Target, the Apple domain-containing protein from the hookworm Ancylostoma ceylanicum: MGEVSPFGECFGSYRPVFMRVRGSLQDSSGAGSKIKANMPTCAANCRRNVDPSVDAPYPCRGFNFRPGKNPECELLMMRNDTENSTIMESQQLSFYFRKSCLRVPPRCAESAFVFDARRGYTLRSTSESRQAYNAEQCADICLAEECRAFAWDDVNGNCRFFNTSRREDLERNVNFTLYENNCLNRELPVGIS

Starting design, a minibinder of 63 residues: SLKKFLEKYGGKKSLDQWRASIKVAKSHGWFKREPEKKKKMMLKYVPDKDKKEFIKIFDEIVG

Predicted starting complex, target first:
Amino acid sequence: MGEVSPFGECFGSYRPVFMRVRGSLQDSSGAGSKIKANMPTCAANCRRNVDPSVDAPYPCRGFNFRPGKNPECELLMMRNDTENSTIMESQQLSFYFRKSCLRVPPRCAESAFVFDARRGYTLRSTSESRQAYNAEQCADICLAEECRAFAWDDVNGNCRFFNTSRREDLERNVNFTLYENNCLNRELPVGIS
Amino acid sequence: SLKKFLEKYGGKKSLDQWRASIKVAKSHGWFKREPEKKKKMMLKYVPDKDKKEFIKIFDEIVG
Repeated sequence: MGEVSPFGECFGSYRPVFMRVRGSLQDSSGAGSKIKANMPTCAANCRRNVDPSVDAPYPCRGFNFRPGKNPECELLMMRNDTENSTIMESQQLSFYFRKSCLRVPPRCAESAFVFDARRGYTLRSTSESRQAYNAEQCADICLAEECRAFAWDDVNGNCRFFNTSRREDLERNVNFTLYENNCLNRELPVGIS
Repeated sequence: SLKKFLEKYGGKKSLDQWRASIKVAKSHGWFKREPEKKKKMMLKYVPDKDKKEFIKIFDEIVG
């Protein structure tokens, strides 16, 4: 399906890609690895399951990234959906990149992230709803149908799909996380404009 | 390298993390040569309580 295996692998047509969430995942496992890297480099290493600090395989399931003059990456063997972990926000800007297995077009397979998440939000625009097991299932549907955003309600197992994603439509709702699609095909072949 | 990897992560991994690490290392070709030597080397960094299950996991994946 859309989840990363316990070993950080994707099977079949699924590719390892990221969903970006504001904040940092607290590393309760103790097996995290801090490295100095920009965001594309951090994503590439996590995607390929490599820890460059020891030049060795690493079953990467995500990473924390702190931008700035001295950017810092923290590779993780865990995801926010495992026990004893939470996404924390602080004064210092940071992002958690959750590794997911999704069916993406080749143009997005090496993007730093394919969805940008806003916890506690939905949109008040017109939507279509479907039941799902997790946000990754919603993401696969959104990618296949080229929706602009979906809102995932973890409590009720519900996806709301949107064809618009305007800032003025943002609506706070603690049950939802809004995922904005960063993998839309905006450049089409000649004759489509 | 394996030695640097073990120095950084040895003694810090749960059995589930060892399983994940062994599978990824296999996919990178780390056990093509001298798998028993590398198994012994890794065992030095596995807590005594976990050594039996580690061997089972290693043999299951690399075997």

The sequence shown for the target may be one domain of a longer protein. Every structure and every outcome in these notes is a computational prediction; no assay stands behind any of them.

The site on the target is built mostly from loops. F7, P57 and P59 offer greasy and aromatic surface, with V54, A56 and M77 adding to it. Polar and charged groups sit among them: S33 on a strand, then D51, S53 and D55. The starting binder meets this surface with its first two helices, the loop between them, and residues at S1 and W30. In its predicted pose, binder K8 forms a salt bridge with target D51, while binder A20, K23 and V24 line up along the target's F7, P57 and P59.

Each variant below is built on the incumbent, the best design so far. Try to guess each result from the heading before reading on.

### Variant 1: A20I

The predicted affinity of the A20I variant, set against the incumbent, comes out behind. A20 is on the binder's second helix, where its small side chain rests against target F7 and P59. The model finds no reliable placement for I20. One inference is that the bulkier isoleucine is hard to fit here. The incumbent stays the starting design.

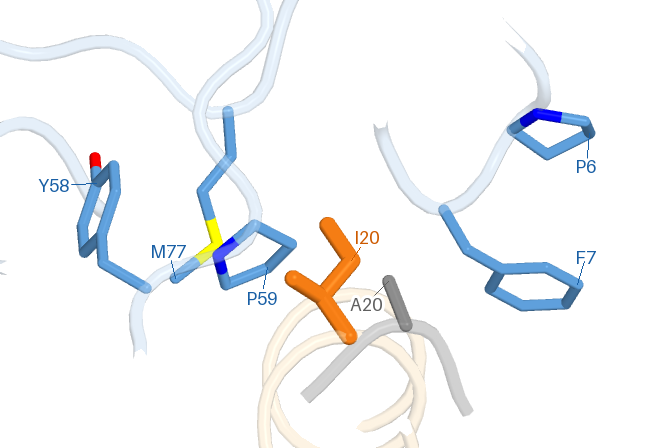
A20I laid onto the earlier design's pose, with the old side chain in gray, the new one in orange, and target residues including F7 and P59 in blue. Here and below, any dashes link polar atoms that lie close in one sampled model; a bond that most other predictions lack is treated as absent in the text.

### Variant 2: A20P+K23I

In the A20P+K23I variant, the bond with the target is predicted to be weaker than in the incumbent. A20 touches target F7 and P59, and K23, one turn along the same helix, lies against F7. Neither new side chain is placed reliably. Proline is a poor fit inside a helix, which may be the trouble, but the pair was tried together. The incumbent is unchanged.

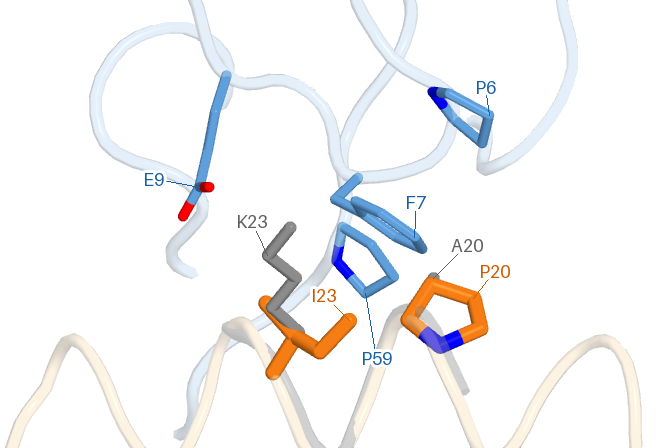
A20P and K23I in close-up, with target residues P6, F7, E9 and P59.

### Variant 3: S21W+K23I

Grafting S21W+K23I onto the incumbent is predicted to improve its grip on the target. S21, on the second helix, only grazes target P59 and M77. W21 lies against P57 and P59, and its side chain hydrogen-bonds to the backbone of P57. I23 keeps the contact with F7 that K23 had. There are costs: binder K8 loses its bonds to S33 and D51, and R19 leaves F7. The added aromatic surface beside the prolines probably helps, though the two replacements are not separated. Both are carried forward in the new incumbent.

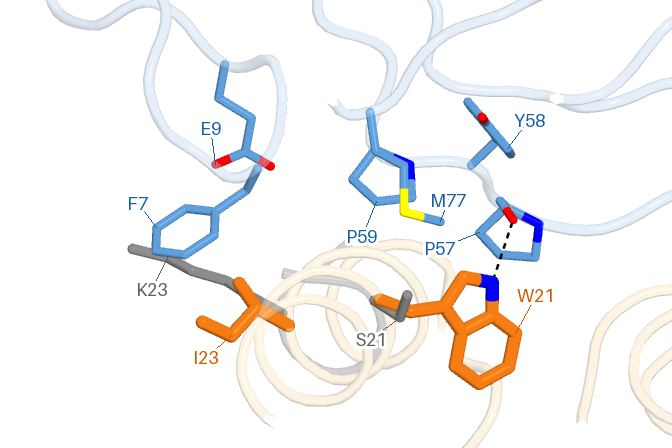
S21W and K23I in close-up, with target residues including F7, P57, P59 and M77.

### Variant 4: F5H+A20H

The predicted affinity of the F5H+A20H variant, set against the incumbent, comes out far behind. F5, on the binder's first helix, rests on target V54 and A56; A20 rests on F7 and P59. Neither histidine gets a dependable position. Histidine is more polar than either residue it replaces, a plausible handicap against such nonpolar neighbors. The blame cannot be divided, and the incumbent stands.

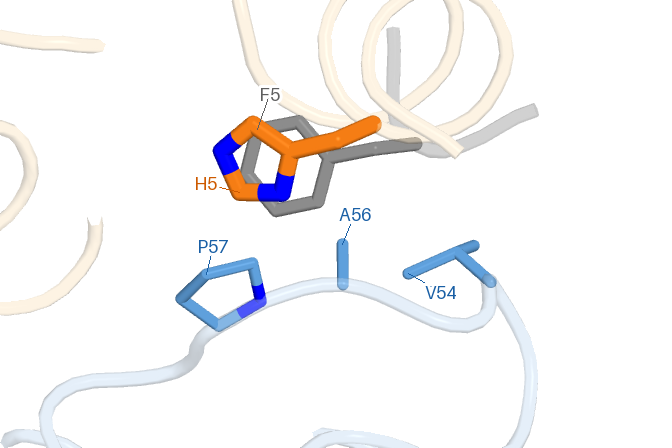
F5H in close-up, with target residues V54, A56 and P57.

### Variant 5: S1I+F5Y+A25G

In the S1I+F5Y+A25G variant, the bond with the target is predicted to be much weaker than in the incumbent. S1 pairs backbone to backbone with target V54 and D55, F5 covers V54 and A56, and A25 touches P57. None of the three new residues is placed with confidence. Y5 brings a polar hydroxyl to a nonpolar patch, which may hurt, but the variant does not isolate it. The incumbent is kept.

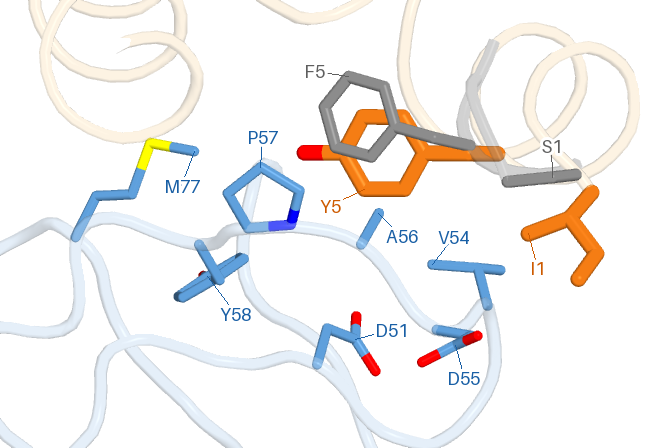
F5Y and S1I in close-up, with target residues including V54, D55, A56 and P57.

### Variant 6: S1R+K8R

Grafting S1R+K8R onto the incumbent is predicted to loosen its grip on the target. S1 gives up its backbone bonds to target V54 and D55, and R1 merely brushes D55. R8 still rests on V54 but loses the hydrogen bond K8 made to S53. Nearby, binder K4 and F5 also lose V54, and Y9 loses contact with S33. This thinning of contact around V54 is a likely reason, with the two replacements sharing it. The incumbent stays.

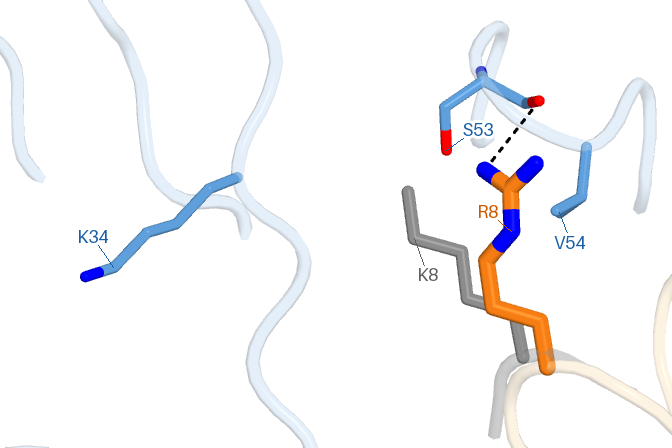
K8R in close-up, with target residues K34, S53 and V54.

### Variant 7: Y9F+A20N+S27E

The predicted affinity of the Y9F+A20N+S27E variant, set against the incumbent, comes out behind. Y9, on the first helix, touches target S33 and V54 and hydrogen-bonds to S33. F9 keeps the touch but, lacking a hydroxyl, cannot keep the bond, which may explain part of the loss. N20 holds F7 and P59 and adds P6. E27 loses the slight touch S27 had with target E9. The shares remain unknown, and the incumbent holds.

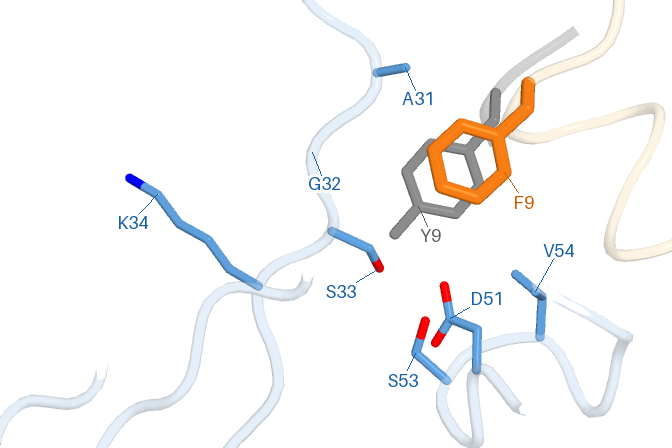
Y9F in close-up, with target residues including S33, D51, S53 and V54.

### Variant 8: A25L

In the A25L variant, the bond with the target is predicted to be much weaker than in the incumbent. This is a single replacement, so the result belongs to it alone. A25 sits on the second helix against target P57. L25 finds no trustworthy position, and the simplest inference is that there is little room for a larger side chain. The incumbent is unchanged.

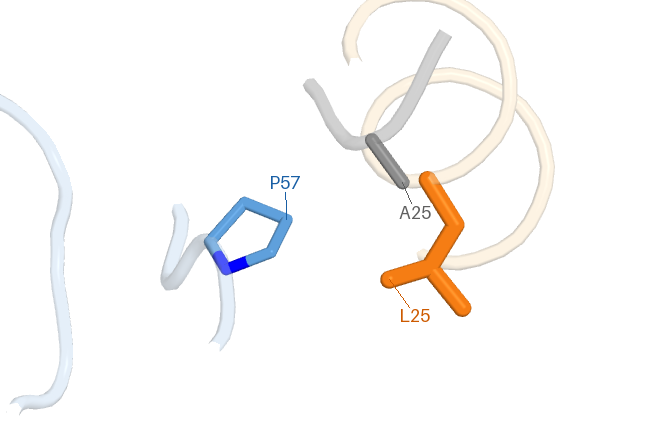
A25L in close-up, with target residue P57.

### Variant 9: K8S+Y9N+W21V

Grafting K8S+Y9N+W21V onto the incumbent is predicted to loosen its grip on the target severely. K8 bonds to target S53 and lies along V54; Y9 bonds to S33; W21 covers P57 and P59. All three replacements are smaller, and none is placed reliably. Losing so much side chain at once is a reasonable explanation, but it does not rank the three positions. The incumbent stays.

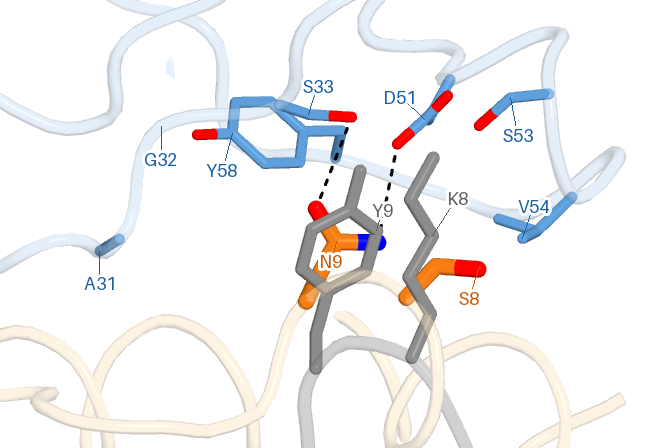
Y9N and K8S in close-up, with target residues including S33, D51, S53 and V54.

### Variant 10: A25W

The predicted affinity of the A25W variant, set against the incumbent, comes out far behind. Again A25 changes alone, this time to the largest side chain available. Tryptophan often suits a proline such as target P57, yet W25 has no dependable placement. Size again looks like the likely obstacle. The incumbent stands.

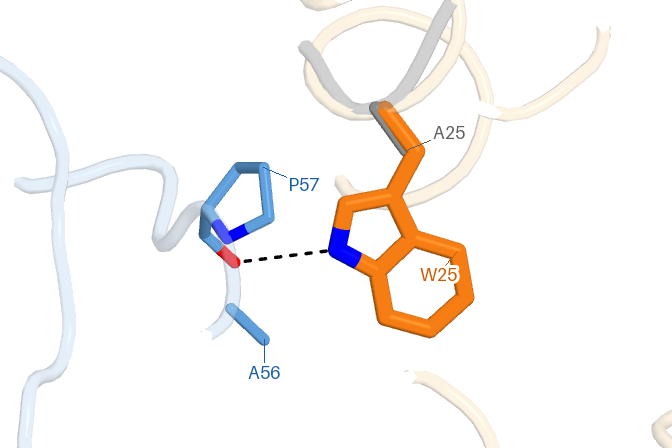
A25W in close-up, with target residues A56 and P57.

### Variant 11: F5I+K12L+V24H

In the F5I+K12L+V24H variant, the bond with the target is predicted to be much weaker than in the incumbent. F5 covers target V54 and A56, K12 in the loop after the first helix just reaches G30, and V24 nestles among F7, P57 and P59. No new side chain is confidently placed. Polar histidine among those nonpolar residues is one plausible fault, not an isolated one. The incumbent is kept.

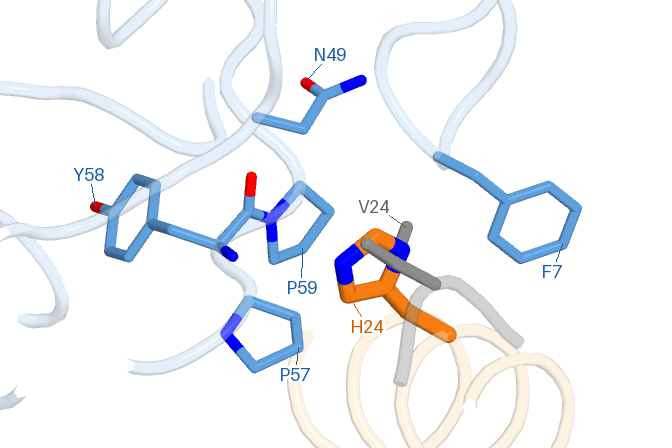
V24H in close-up, with target residues including F7, N49, P57 and P59.

### Variant 12: K13L

Grafting K13L onto the incumbent is predicted to improve its grip on the target greatly. K13, in the loop between the first two helices, has only slight contact with target A31 and M77. L13 settles against M77, a match of nonpolar side chains that probably drives the gain. Binder Q17 also picks up a hydrogen bond to S29, while Y9 no longer rests on S33 and V54. The replacement acts alone, and it joins S21W and K23I in the new incumbent.

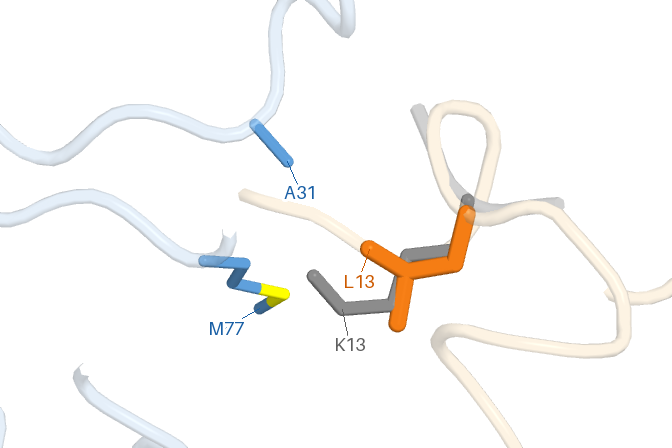
K13L in close-up, with target residues A31 and M77.

### Variant 13: K12I+K39L+M41A

The predicted affinity of the K12I+K39L+M41A variant, set against the incumbent, comes out ahead. I12 makes only light contact with target G30 and A31, much as K12 did with S29 and G30. Positions 39 and 41, on the third helix, have no steady contact with the target before or after. Elsewhere, binder V24 gains N49 and Q17 loses its bond to S29. These contacts do not really explain the gain. All three replacements are carried forward in the new incumbent.

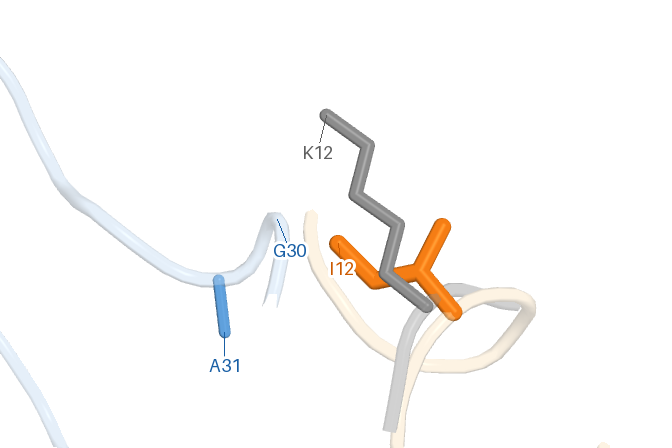
K12I in close-up, with target residues G30 and A31.

### Variant 14: F5L+A20R

In the F5L+A20R variant, the bond with the target is predicted to be weaker than in the incumbent. L5 keeps target A56 but loses V54. R20 looks busier than A20: it keeps F7 and P59, adds P6, and its side chain hydrogen-bonds to the backbones of P6 and M77. It also comes close to target R61, and repulsion between the like charges may offset those gains. The two effects are not separated, and the incumbent stays.

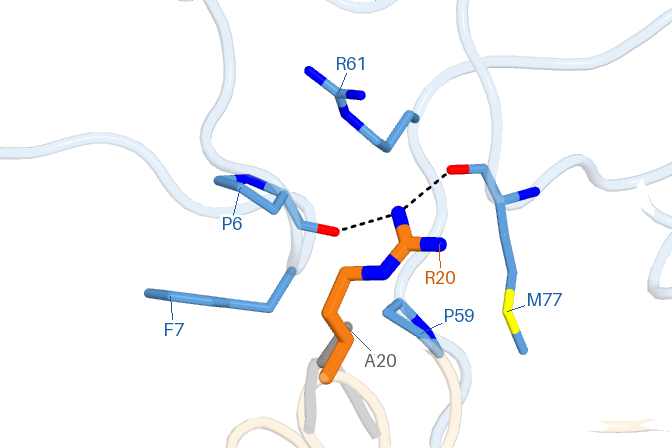
A20R in close-up, with target residues including P6, F7, R61 and M77.

### Variant 15: W21S+I23K+R33K

Grafting W21S+I23K+R33K onto the incumbent is predicted to leave its grip on the target about unchanged. S21 keeps target P59 but gives up P57 and the bond to its backbone. K23 still rests on F7, and position 33 has no steady contact either way. K8 also loses D51, V24 loses F7, and S27 loses a hydrogen bond to E9, while I12 gains A31. The contacts do not show why these losses cost so little. The incumbent is retained.

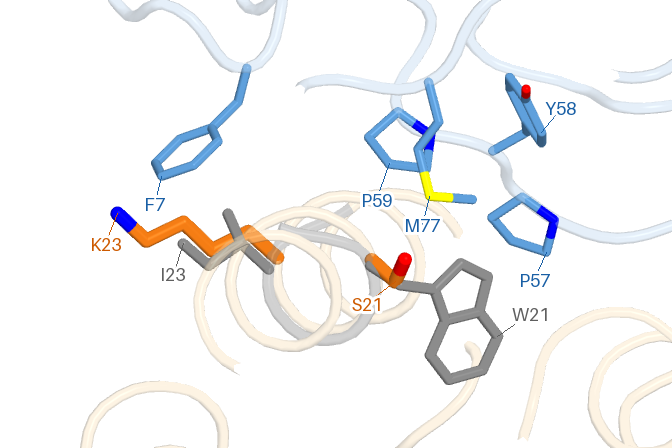
W21S and I23K in close-up, with target residues including F7, P57, P59 and M77.

### Variant 16: K4E

The predicted affinity of the K4E variant, set against the incumbent, comes out about even. K4, on the first helix, lies along target V54, and E4 does the same. Since V54 is uncharged, reversing the charge here probably matters little. The incumbent remains.

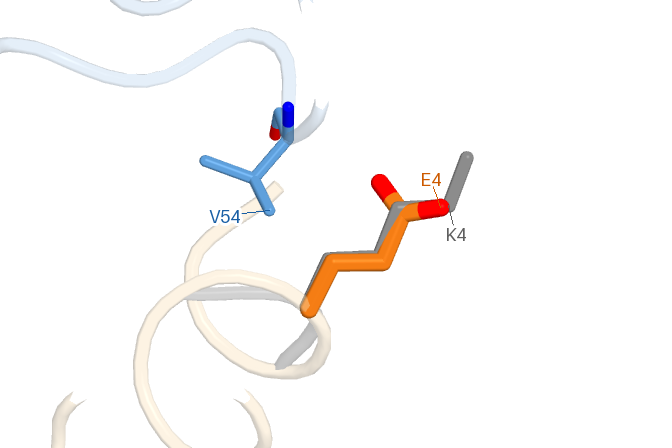
K4E in close-up, with target residue V54.

### Variant 17: K8R

In the K8R variant, the bond with the target is predicted to be about as strong as in the incumbent. K8 bonds to target S33 and S53, pairs with D51 and lies along V54. R8 keeps V54 and trades the rest for a hydrogen bond to the backbone of G32. That new bond, with the positive charge retained, may balance the loss. The incumbent stays.

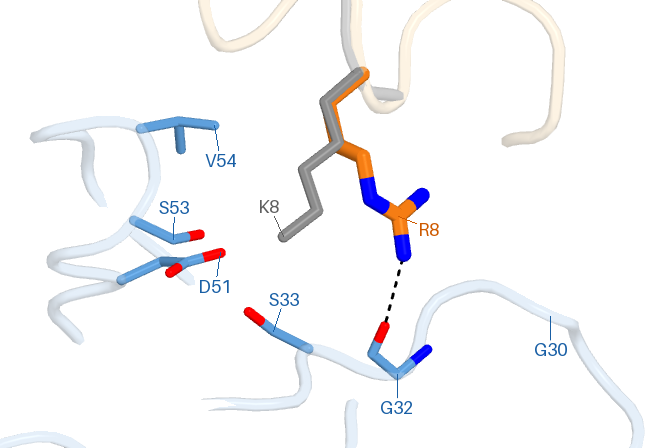
K8R in close-up, with target residues including G32, S33, D51 and S53.

### Variant 18: S1K+K4I+W21V

Grafting S1K+K4I+W21V onto the incumbent is predicted to loosen its grip on the target severely. K1 swaps the backbone bonds to target V54 and D55 for a salt bridge with D55. I4 keeps V54. V21 keeps P59 but loses P57, and I12 gains A31. The surviving contacts do not account for so large a drop, especially as W21S gave up P57 without a clear cost in its own variant. The incumbent is not replaced.

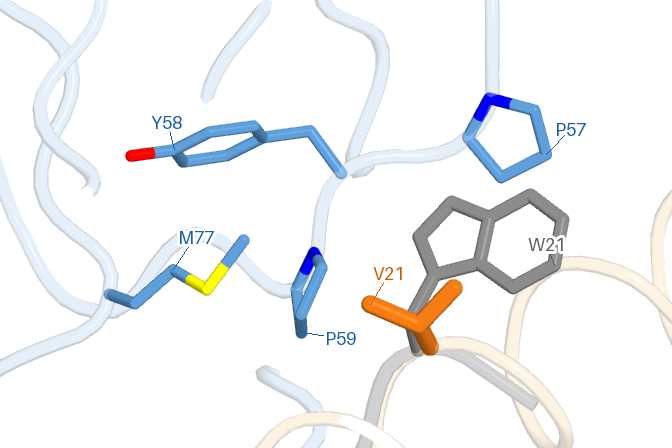
W21V in close-up, with target residues P57, Y58, P59 and M77.

### The final design

The best design overall is the K12I+K39L+M41A variant, which also carries S21W, K23I and K13L. It is predicted to bind far more strongly than the starting design.

Final design: SLKKFLEKYGGILSLDQWRAWIIVAKSHGWFKREPEKKLKAMLKYVPDKDKKEFIKIFDEIVG

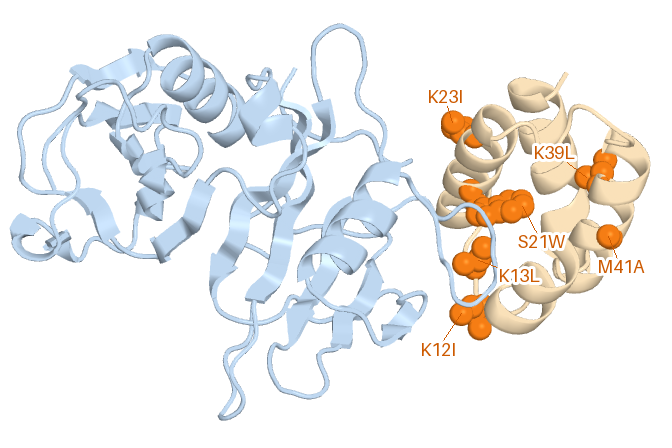
The whole final complex, with the target in pale blue, the binder in pale orange, and the side chains that differ from the start as orange spheres.

### What this target wants from a binder

The predictions favor a snug, largely nonpolar fit along F7, V54, A56, P57, P59 and M77 of the target, edged with a few polar bonds.

The clearest lessons come from single replacements. Binder position 13 wants a nonpolar side chain such as leucine to meet M77. Position 25 wants alanine, since leucine and tryptophan both fare far worse beside P57. Position 20 also favors alanine: isoleucine alone does worse, and every other replacement there sits in a losing variant. At position 8, lysine and arginine serve about equally well. Position 4 tolerates either charge against V54.

Other lessons are shared among replacements and stay tentative. Phenylalanine at 5, tyrosine at 9 and valine at 24 are best left alone, as is S1 with its backbone pairing; every variant that changes them is predicted to do worse. Tryptophan at 21 arrives with a gain, yet serine there, in company, costs nothing clear. At 23, isoleucine and lysine both reach F7. The benefit of K12I+K39L+M41A is real in the predictions but unexplained by contacts.

What to avoid is bulk at positions 20 and 25, and probably polar side chains facing the nonpolar patches. Extra bonds do not guarantee a gain either, as A20R shows within its pair, where a new positive charge approaches R61.